Scientist: A phenylalanine sits in a loop at the binding site of our target, a SpaA-like prealbumin fold domain-containing protein from Streptomyces.

The target reads: MPLGDVTVVKEDSATASPLGGAVFQLWEETNGIPGLQPTGSDPDTAIGDTCTTAADGTCTRTLPTGTYYWQETQAPPGYDLPLNPVFGPLVLTQENITEGATVTADNTPTPGRLRT

The starting minibinder, 70 residues long, reads: QTVTIAVAELAEAFAEAGYTDEEQEEILRRLFGDSSETESLIMAVARSTRDYLENGPTGKSQRMKVKLKQ

Predicted starting complex, target first:
Amino acid sequence: MPLGDVTVVKEDSATASPLGGAVFQLWEETNGIPGLQPTGSDPDTAIGDTCTTAADGTCTRTLPTGTYYWQETQAPPGYDLPLNPVFGPLVLTQENITEGATVTADNTPTPGRLRT
Amino acid sequence: QTVTIAVAELAEAFAEAGYTDEEQEEILRRLFGDSSETESLIMAVARSTRDYLENGPTGKSQRMKVKLKQ
Repeated sequence: MPLGDVTVVKEDSATASPLGGAVFQLWEETNGIPGLQPTGSDPDTAIGDTCTTAADGTCTRTLPTGTYYWQETQAPPGYDLPLNPVFGPLVLTQENITEGATVTADNTPTPGRLRT
Repeated sequence: QTVTIAVAELAEAFAEAGYTDEEQEEILRRLFGDSSETESLIMAVARSTRDYLENGPTGKSQRMKVKLKQ
């Protein structure tokens, strides 16, 4: 059973600097409904323990082929969680299993609150 | 050639243009082909477009790398 890396990279949106201290939960799409459904009568599947990003801003899990999401459950110090803190999908297939799948997660500090 | 796509910006453009999910998929497959990375992008953009139409800008951004179709 081939395995590949599924990675989220957390960055500051303004500086592209990596952000340690963000906490993510990995999920697998298992209910056939696009997007992450963490609750309800037929939720997607949480995989393993949460991951706290290191100083290089990454969390990685080695997984079989499938479709995965990273859910940010705690923002790094000094940041707020976005409204919908789900990143992905990351689709891992035999085609990309050796390279793995990666998404970069940025949080902007403020939504455009006073836009006219 | 590999390009980095800001999903929220692309989704806003698609939402403002009024493209359906099927039209978005067709455009992205024409530009980037049928790779697993393109599938991830199509799914992320469709979700982000619906979020934009329902809620406006959310402050969330994610980026994905895809190769241009050869």

What are the comparisons based on?

Colleague: The structures are predictions, and each outcome is computed from the modelled interface rather than measured.

Scientist: The first round is S40L, in the binder's third helix. What does that serine do?

Colleague: It hydrogen-bonds to the backbone of target Pro89 and Val91. With leucine, computed binding goes down sharply. No reliable pose emerges, plausibly because leucine is bulkier and its side chain cannot hydrogen-bond.

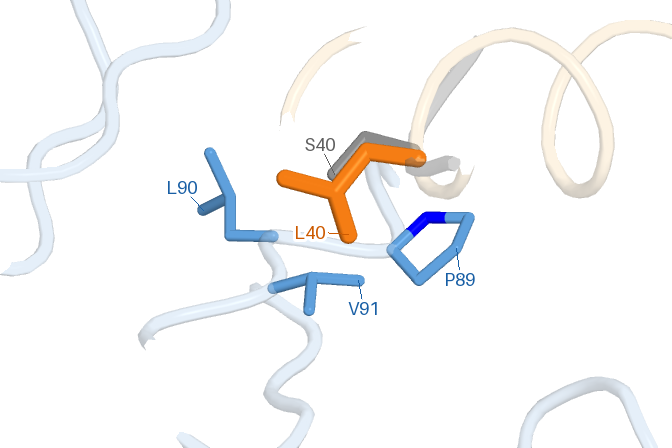
S40L overlaid on the earlier pose, with the old side chain gray, the new one orange, and target Pro89, Leu90 and Val91 blue. Throughout, dashed lines are the polar contacts of just the one model drawn; the description keeps to bonds found in a majority of the models.

Scientist: What about a polar replacement, S40E?

Colleague: This removes the same backbone-binding hydroxyl and is far inferior by the score. The binder's placement becomes uncertain. Glutamate is probably too long, and when charged it cannot donate a hydrogen bond.

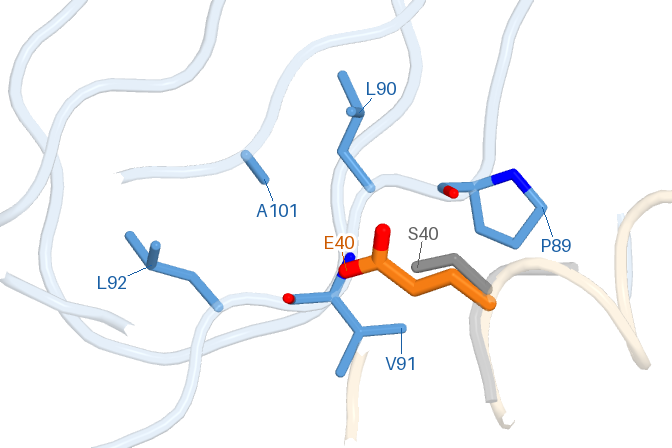
S40E overlaid on the earlier pose, near target Pro89, Leu90 and Val91.

Scientist: And S61Y, in the binder's loop?

Colleague: Ser61 pairs backbone to backbone with target Asp106. Tyrosine is expected to reduce affinity greatly. There is no dependable complex to inspect, but a large ring may hinder the chains' close approach.

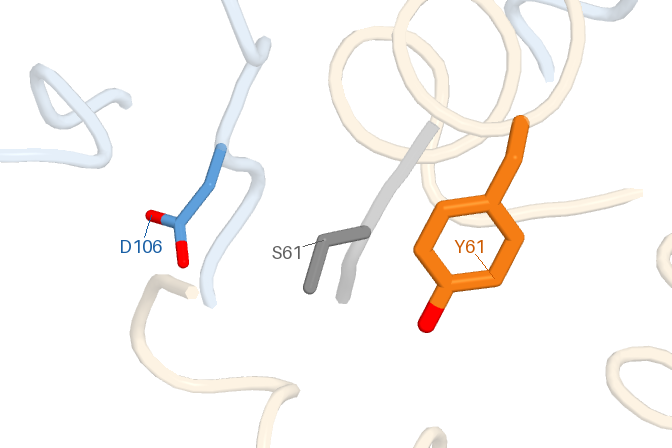
S61Y overlaid on the earlier pose, beside target Asp106.

Scientist: S61R puts a positive charge by that same aspartate. What happens?

Colleague: Computed binding goes down steeply, and no convincing pose remains. Small size seems to matter more here than complementary charge.

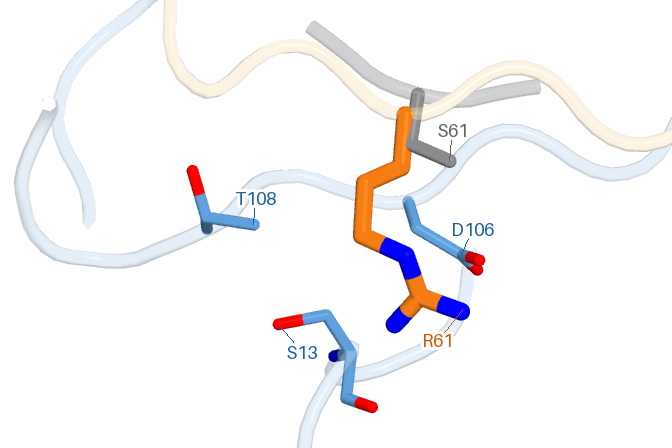
S61R overlaid on the earlier pose, near target Ser13, Asp106 and Thr108.

Scientist: How does S35M fare?

Colleague: Binder Ser35, in a loop, only grazes target Glu95. Methionine is far inferior by the score and leaves the docking unresolved. So faint a contact doesn't explain that.

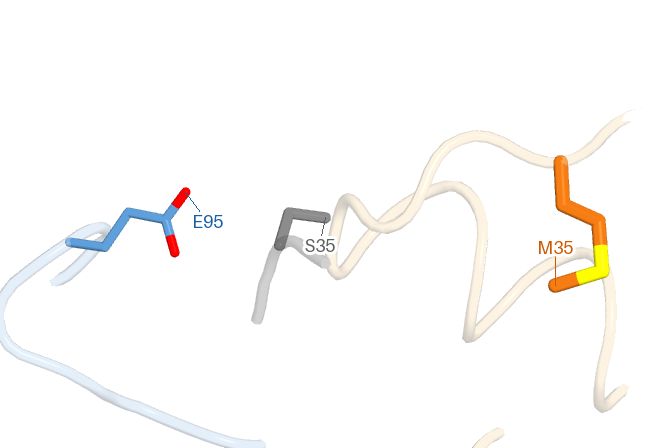
S35M overlaid on the earlier pose, beside target Glu95.

Scientist: What does K60N do?

Colleague: In the binder's loop, Lys60 rests against target Pro82 and Phe87 and hydrogen-bonds to the backbone of Asn84 and Val86. The edit is expected to enhance affinity and enters the running best. Asn60 keeps those bonds and lies against Asn84 and Phe87, while binder Thr58 gains a backbone bond with target Leu83 and contact with Asn84. The shorter side chain may let the loops settle closer.

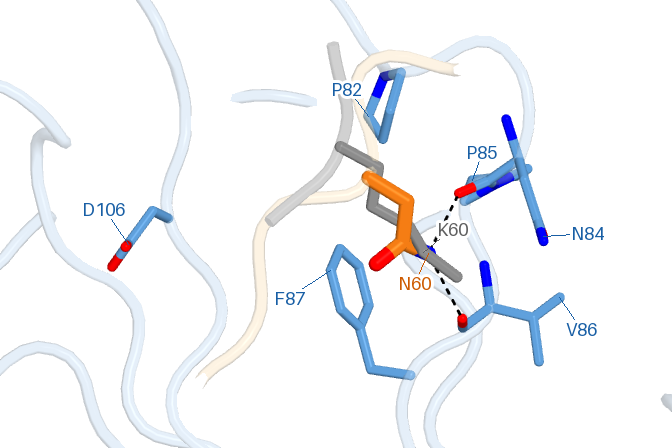
K60N among target Pro82, Asn84, Val86 and Phe87.

Scientist: On that background, what about E37I?

Colleague: Glu37, in the binder's third helix, sits near the similarly charged target Glu99. Computed binding goes down. Isoleucine finds no lasting contact, and binder Thr58 loses its packing against target Leu83. Removing a possible repulsion is apparently not enough.

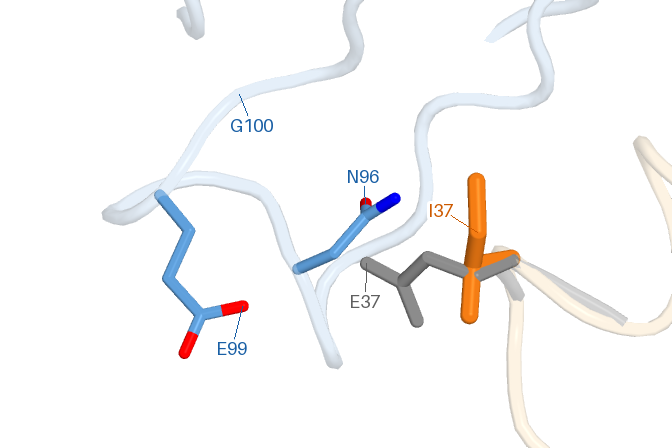
E37I near target Asn96, Glu99 and Gly100.

Scientist: The next round is S36P/R47L, both in that helix. What do the old residues touch?

Colleague: Ser36 hydrogen-bonds to target Thr93 and touches Asn96, while Arg47 lies against target Gly35, Tyr69 and Pro89. The pair is superior by the score, and both edits carry forward. Pro36 nestles against Thr93, Glu95 and Asn96, and Leu47 against Pro34 and Gly35. Compact nonpolar side chains may suit these target loops, though neither edit can be credited alone.

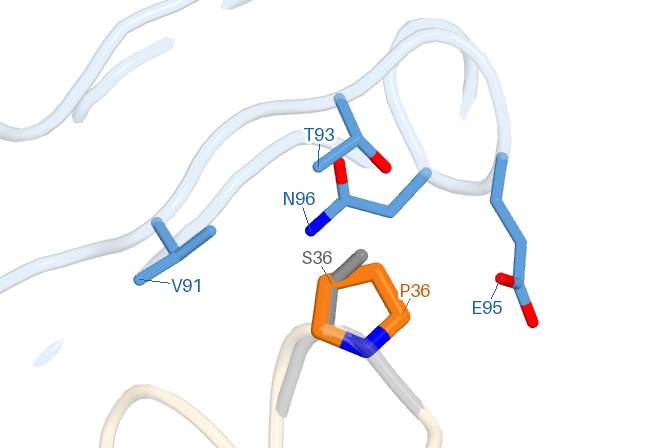
S36P beside target Thr93, Glu95 and Asn96.

Scientist: And the pair E37L/Q62N?

Colleague: Glu37 now hydrogen-bonds to target Asn96. Gln62, in the binder's loop, lies across target Phe87 and Val103 and bonds to the Gly88 backbone. Together the edits are expected to reduce affinity greatly, with no trustworthy pose. Leucine cannot keep the Asn96 bond and asparagine may fall short of Gly88, but their effects can't be separated.

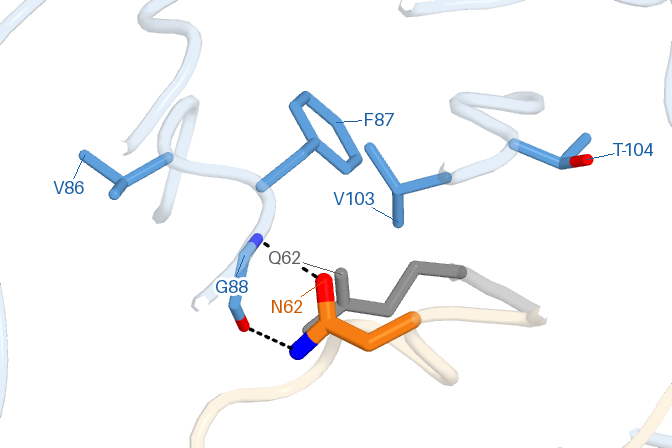
Q62N near target Phe87, Gly88 and Val103.

Scientist: What about R63T, in the binder's second strand?

Colleague: Arg63 forms salt bridges with target Glu11 and Asp106, and meets Thr104 through packing and backbone pairing. Threonine is far inferior by the score. The complex is left uncertain, probably because a short, neutral side chain cannot bridge those acids.

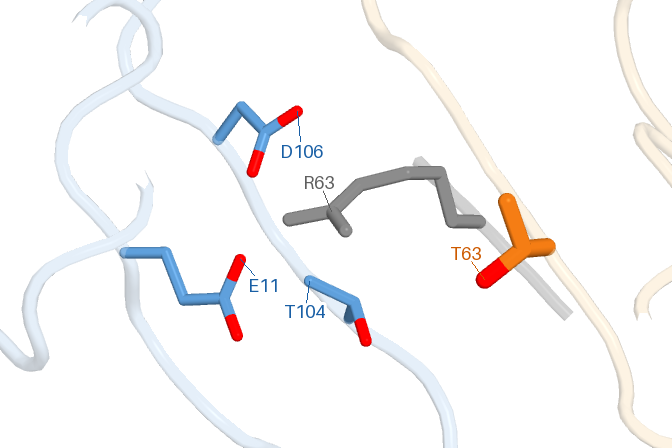
R63T with target Glu11, Thr104 and Asp106.

Scientist: How does Q62Y compare?

Colleague: It replaces the glutamine touching target Phe87, Gly88 and Val103, and computed binding goes down a long way. Tyrosine keeps those contacts, although binder Glu37 loses its bond to target Asn96. The contacts don't account for so large a drop.

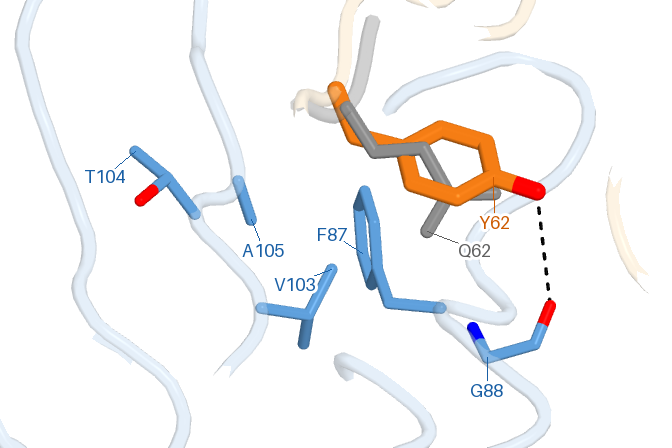
Q62Y beside target Phe87, Gly88 and Val103.

Scientist: What happens with E37M?

Colleague: It removes the glutamate that bonds to target Asn96 near Glu99. Predicted affinity is essentially unchanged, so Glu37 stays. Methionine leans on target Leu90 and Ala101, and binder Thr58 picks up contact with target Asn84, perhaps offsetting the lost bond.

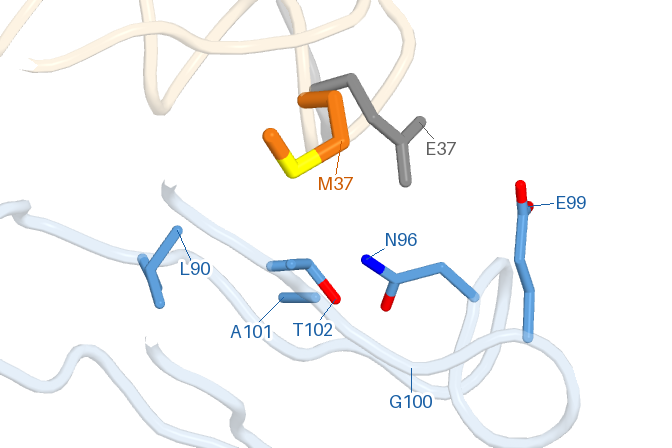
E37M among target Leu90, Asn96, Glu99 and Ala101.

Scientist: And P36V?

Colleague: Binder Pro36 sits against target Thr93, Glu95 and Asn96. Valine is expected to reduce affinity. It keeps those neighbours and adds Val91, but binder Glu37 loses its Asn96 bond. Proline's rigidity may position this part of the helix better.

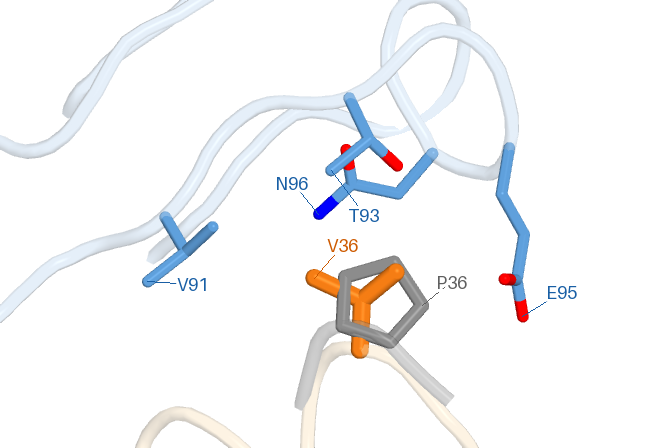
P36V with target Val91, Thr93, Glu95 and Asn96.

Scientist: What does L47W bring?

Colleague: Binder Leu47 covers target Pro34 and Gly35. Tryptophan is inferior by the score. It touches only Gly35, so despite contacts gained elsewhere, the broad ring probably fits this loop less well.

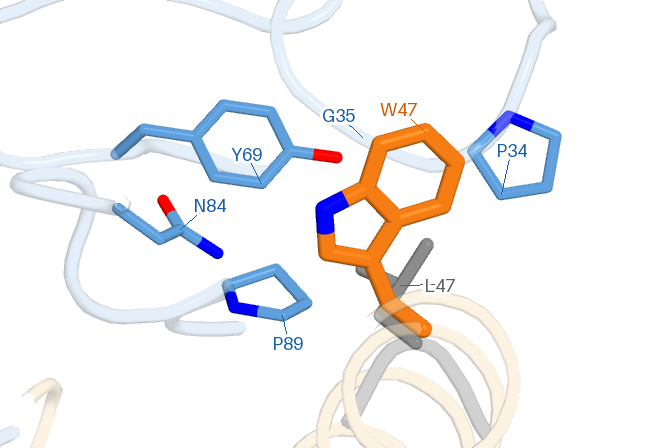
L47W near target Pro34, Gly35 and Tyr69.

Scientist: How about R63N?

Colleague: This replaces the arginine bridging target Glu11 and Asp106. Computed binding goes down heavily, and the binder has no settled placement. As with threonine, polarity seems no substitute for reach and positive charge.

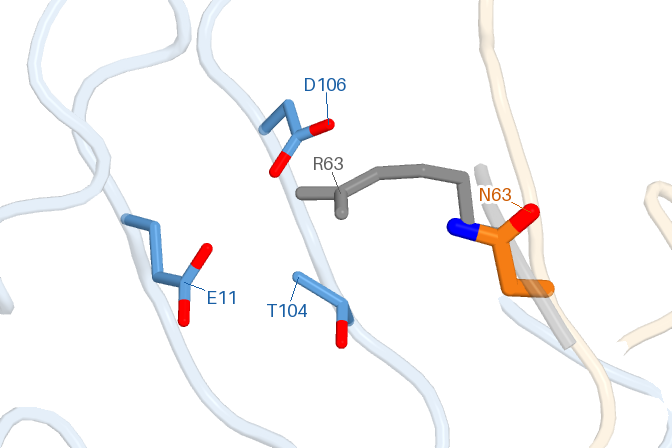
R63N near target Glu11, Thr104 and Asp106.

Scientist: Next along that strand, what does M64Y do?

Colleague: Met64 contacts target Gly88 and Val103. With tyrosine, computed binding goes up, and the edit joins the running best. Tyr64 keeps that packing and hydrogen-bonds to the backbone of Gly88 and Pro89, a likely source of the gain. Binder Ser40 and Thr58 also gain bonds to the target backbone, while Ser61 gives up its earlier bonds with target Asp106 and meets that backbone through its side chain.

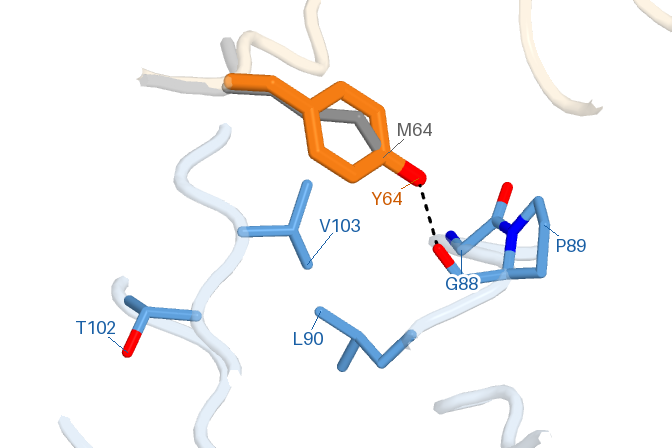
M64Y beside target Gly88, Pro89 and Val103.

Scientist: And N60T?

Colleague: Binder Asn60 bonds to the backbone of target Asn84 and Val86 and touches Phe87. Threonine is expected to reduce affinity. The Val86 bond disappears, as do binder Thr58's contacts with Asn84. Threonine probably cannot span this loop as asparagine or lysine can.

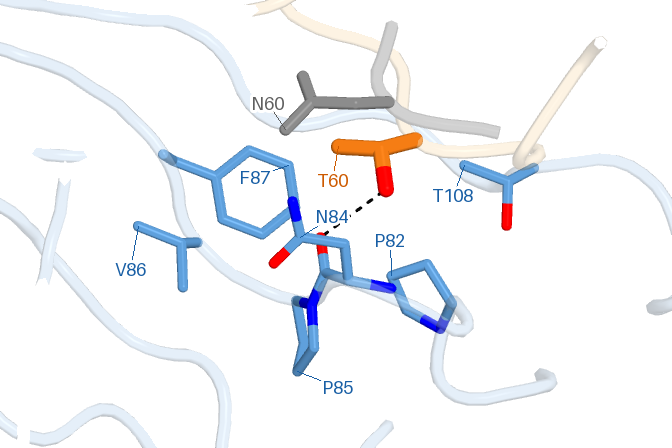
N60T among target Asn84, Val86 and Phe87.

Scientist: What about L47F?

Colleague: Swapping out the leucine on target Pro34 and Gly35 gives a design inferior by the score. Phenylalanine keeps both contacts and adds Tyr69 and Pro89, so lost packing isn't the explanation. Taken with tryptophan, it suggests that aromatic bulk is unwelcome here.

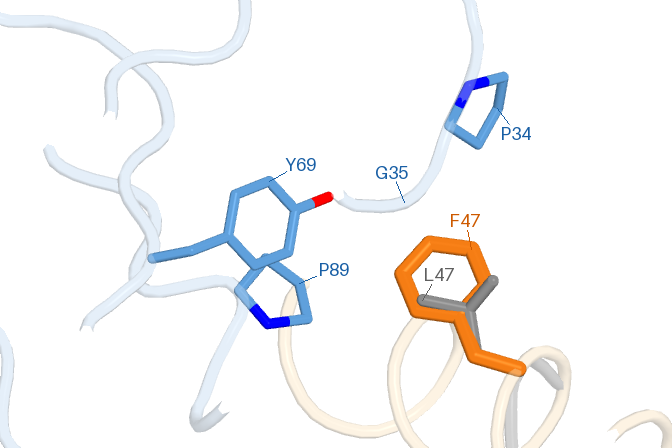
L47F with target Pro34, Gly35, Tyr69 and Pro89.

Scientist: How does S40D fare?

Colleague: Binder Ser40 bonds to the backbone of target Pro89 and Val91. Aspartate is expected to reduce affinity greatly. It holds Val91 but loses Pro89, while binder Pro36 parts from target Thr93 and Glu37 loses its Asn96 bond. A carboxylate probably cannot replace a hydroxyl donating to a backbone carbonyl.

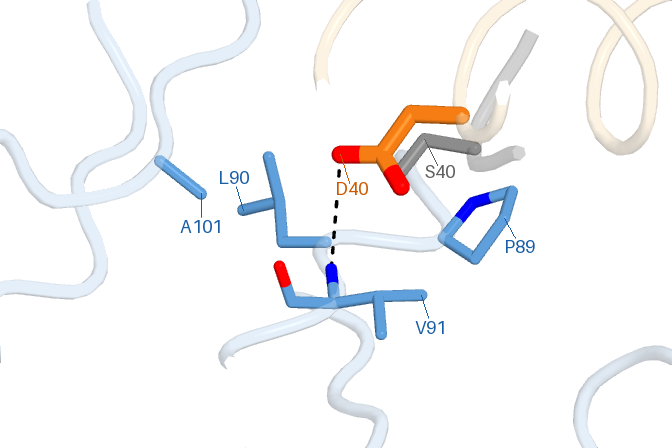
S40D near target Pro89, Leu90 and Val91.

Scientist: Which design is best overall?

Colleague: The one carrying S36P/R47L/K60N/M64Y, which is far superior to the start by the score and has a confidently predicted interface.

Its sequence is: QTVTIAVAELAEAFAEAGYTDEEQEEILRRLFGDSPETESLIMAVALSTRDYLENGPTGNSQRYKVKLKQ

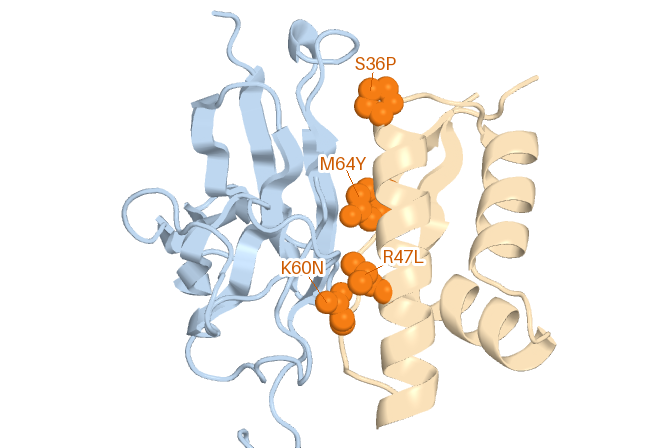
The final complex, with the target pale blue, the binder pale orange and side chains that differ from the start as orange spheres.

Scientist: So what does this target want from a binder?

Colleague: The predictions favor side chains that hydrogen-bond to the target backbone around Phe87. On the binder, that means a small hydroxyl at 40, asparagine at 60, glutamine at 62 and tyrosine at 64, with the last three also packing against target Phe87 or Val103. They favor a long, positive arginine at 63 for target Glu11 and Asp106, and compact packing from Pro36 and Leu47. Binder Met43, Asp51 and Thr58 add contacts but are never varied.

They disfavor leucine or acids at 40, bulk at 35 and 61, aromatics at 47 and 62, valine at 36, threonine at 60, and short neutral residues at 63. Position 37 accepts glutamate or methionine better than isoleucine. Touching more of the target does not by itself raise predicted affinity.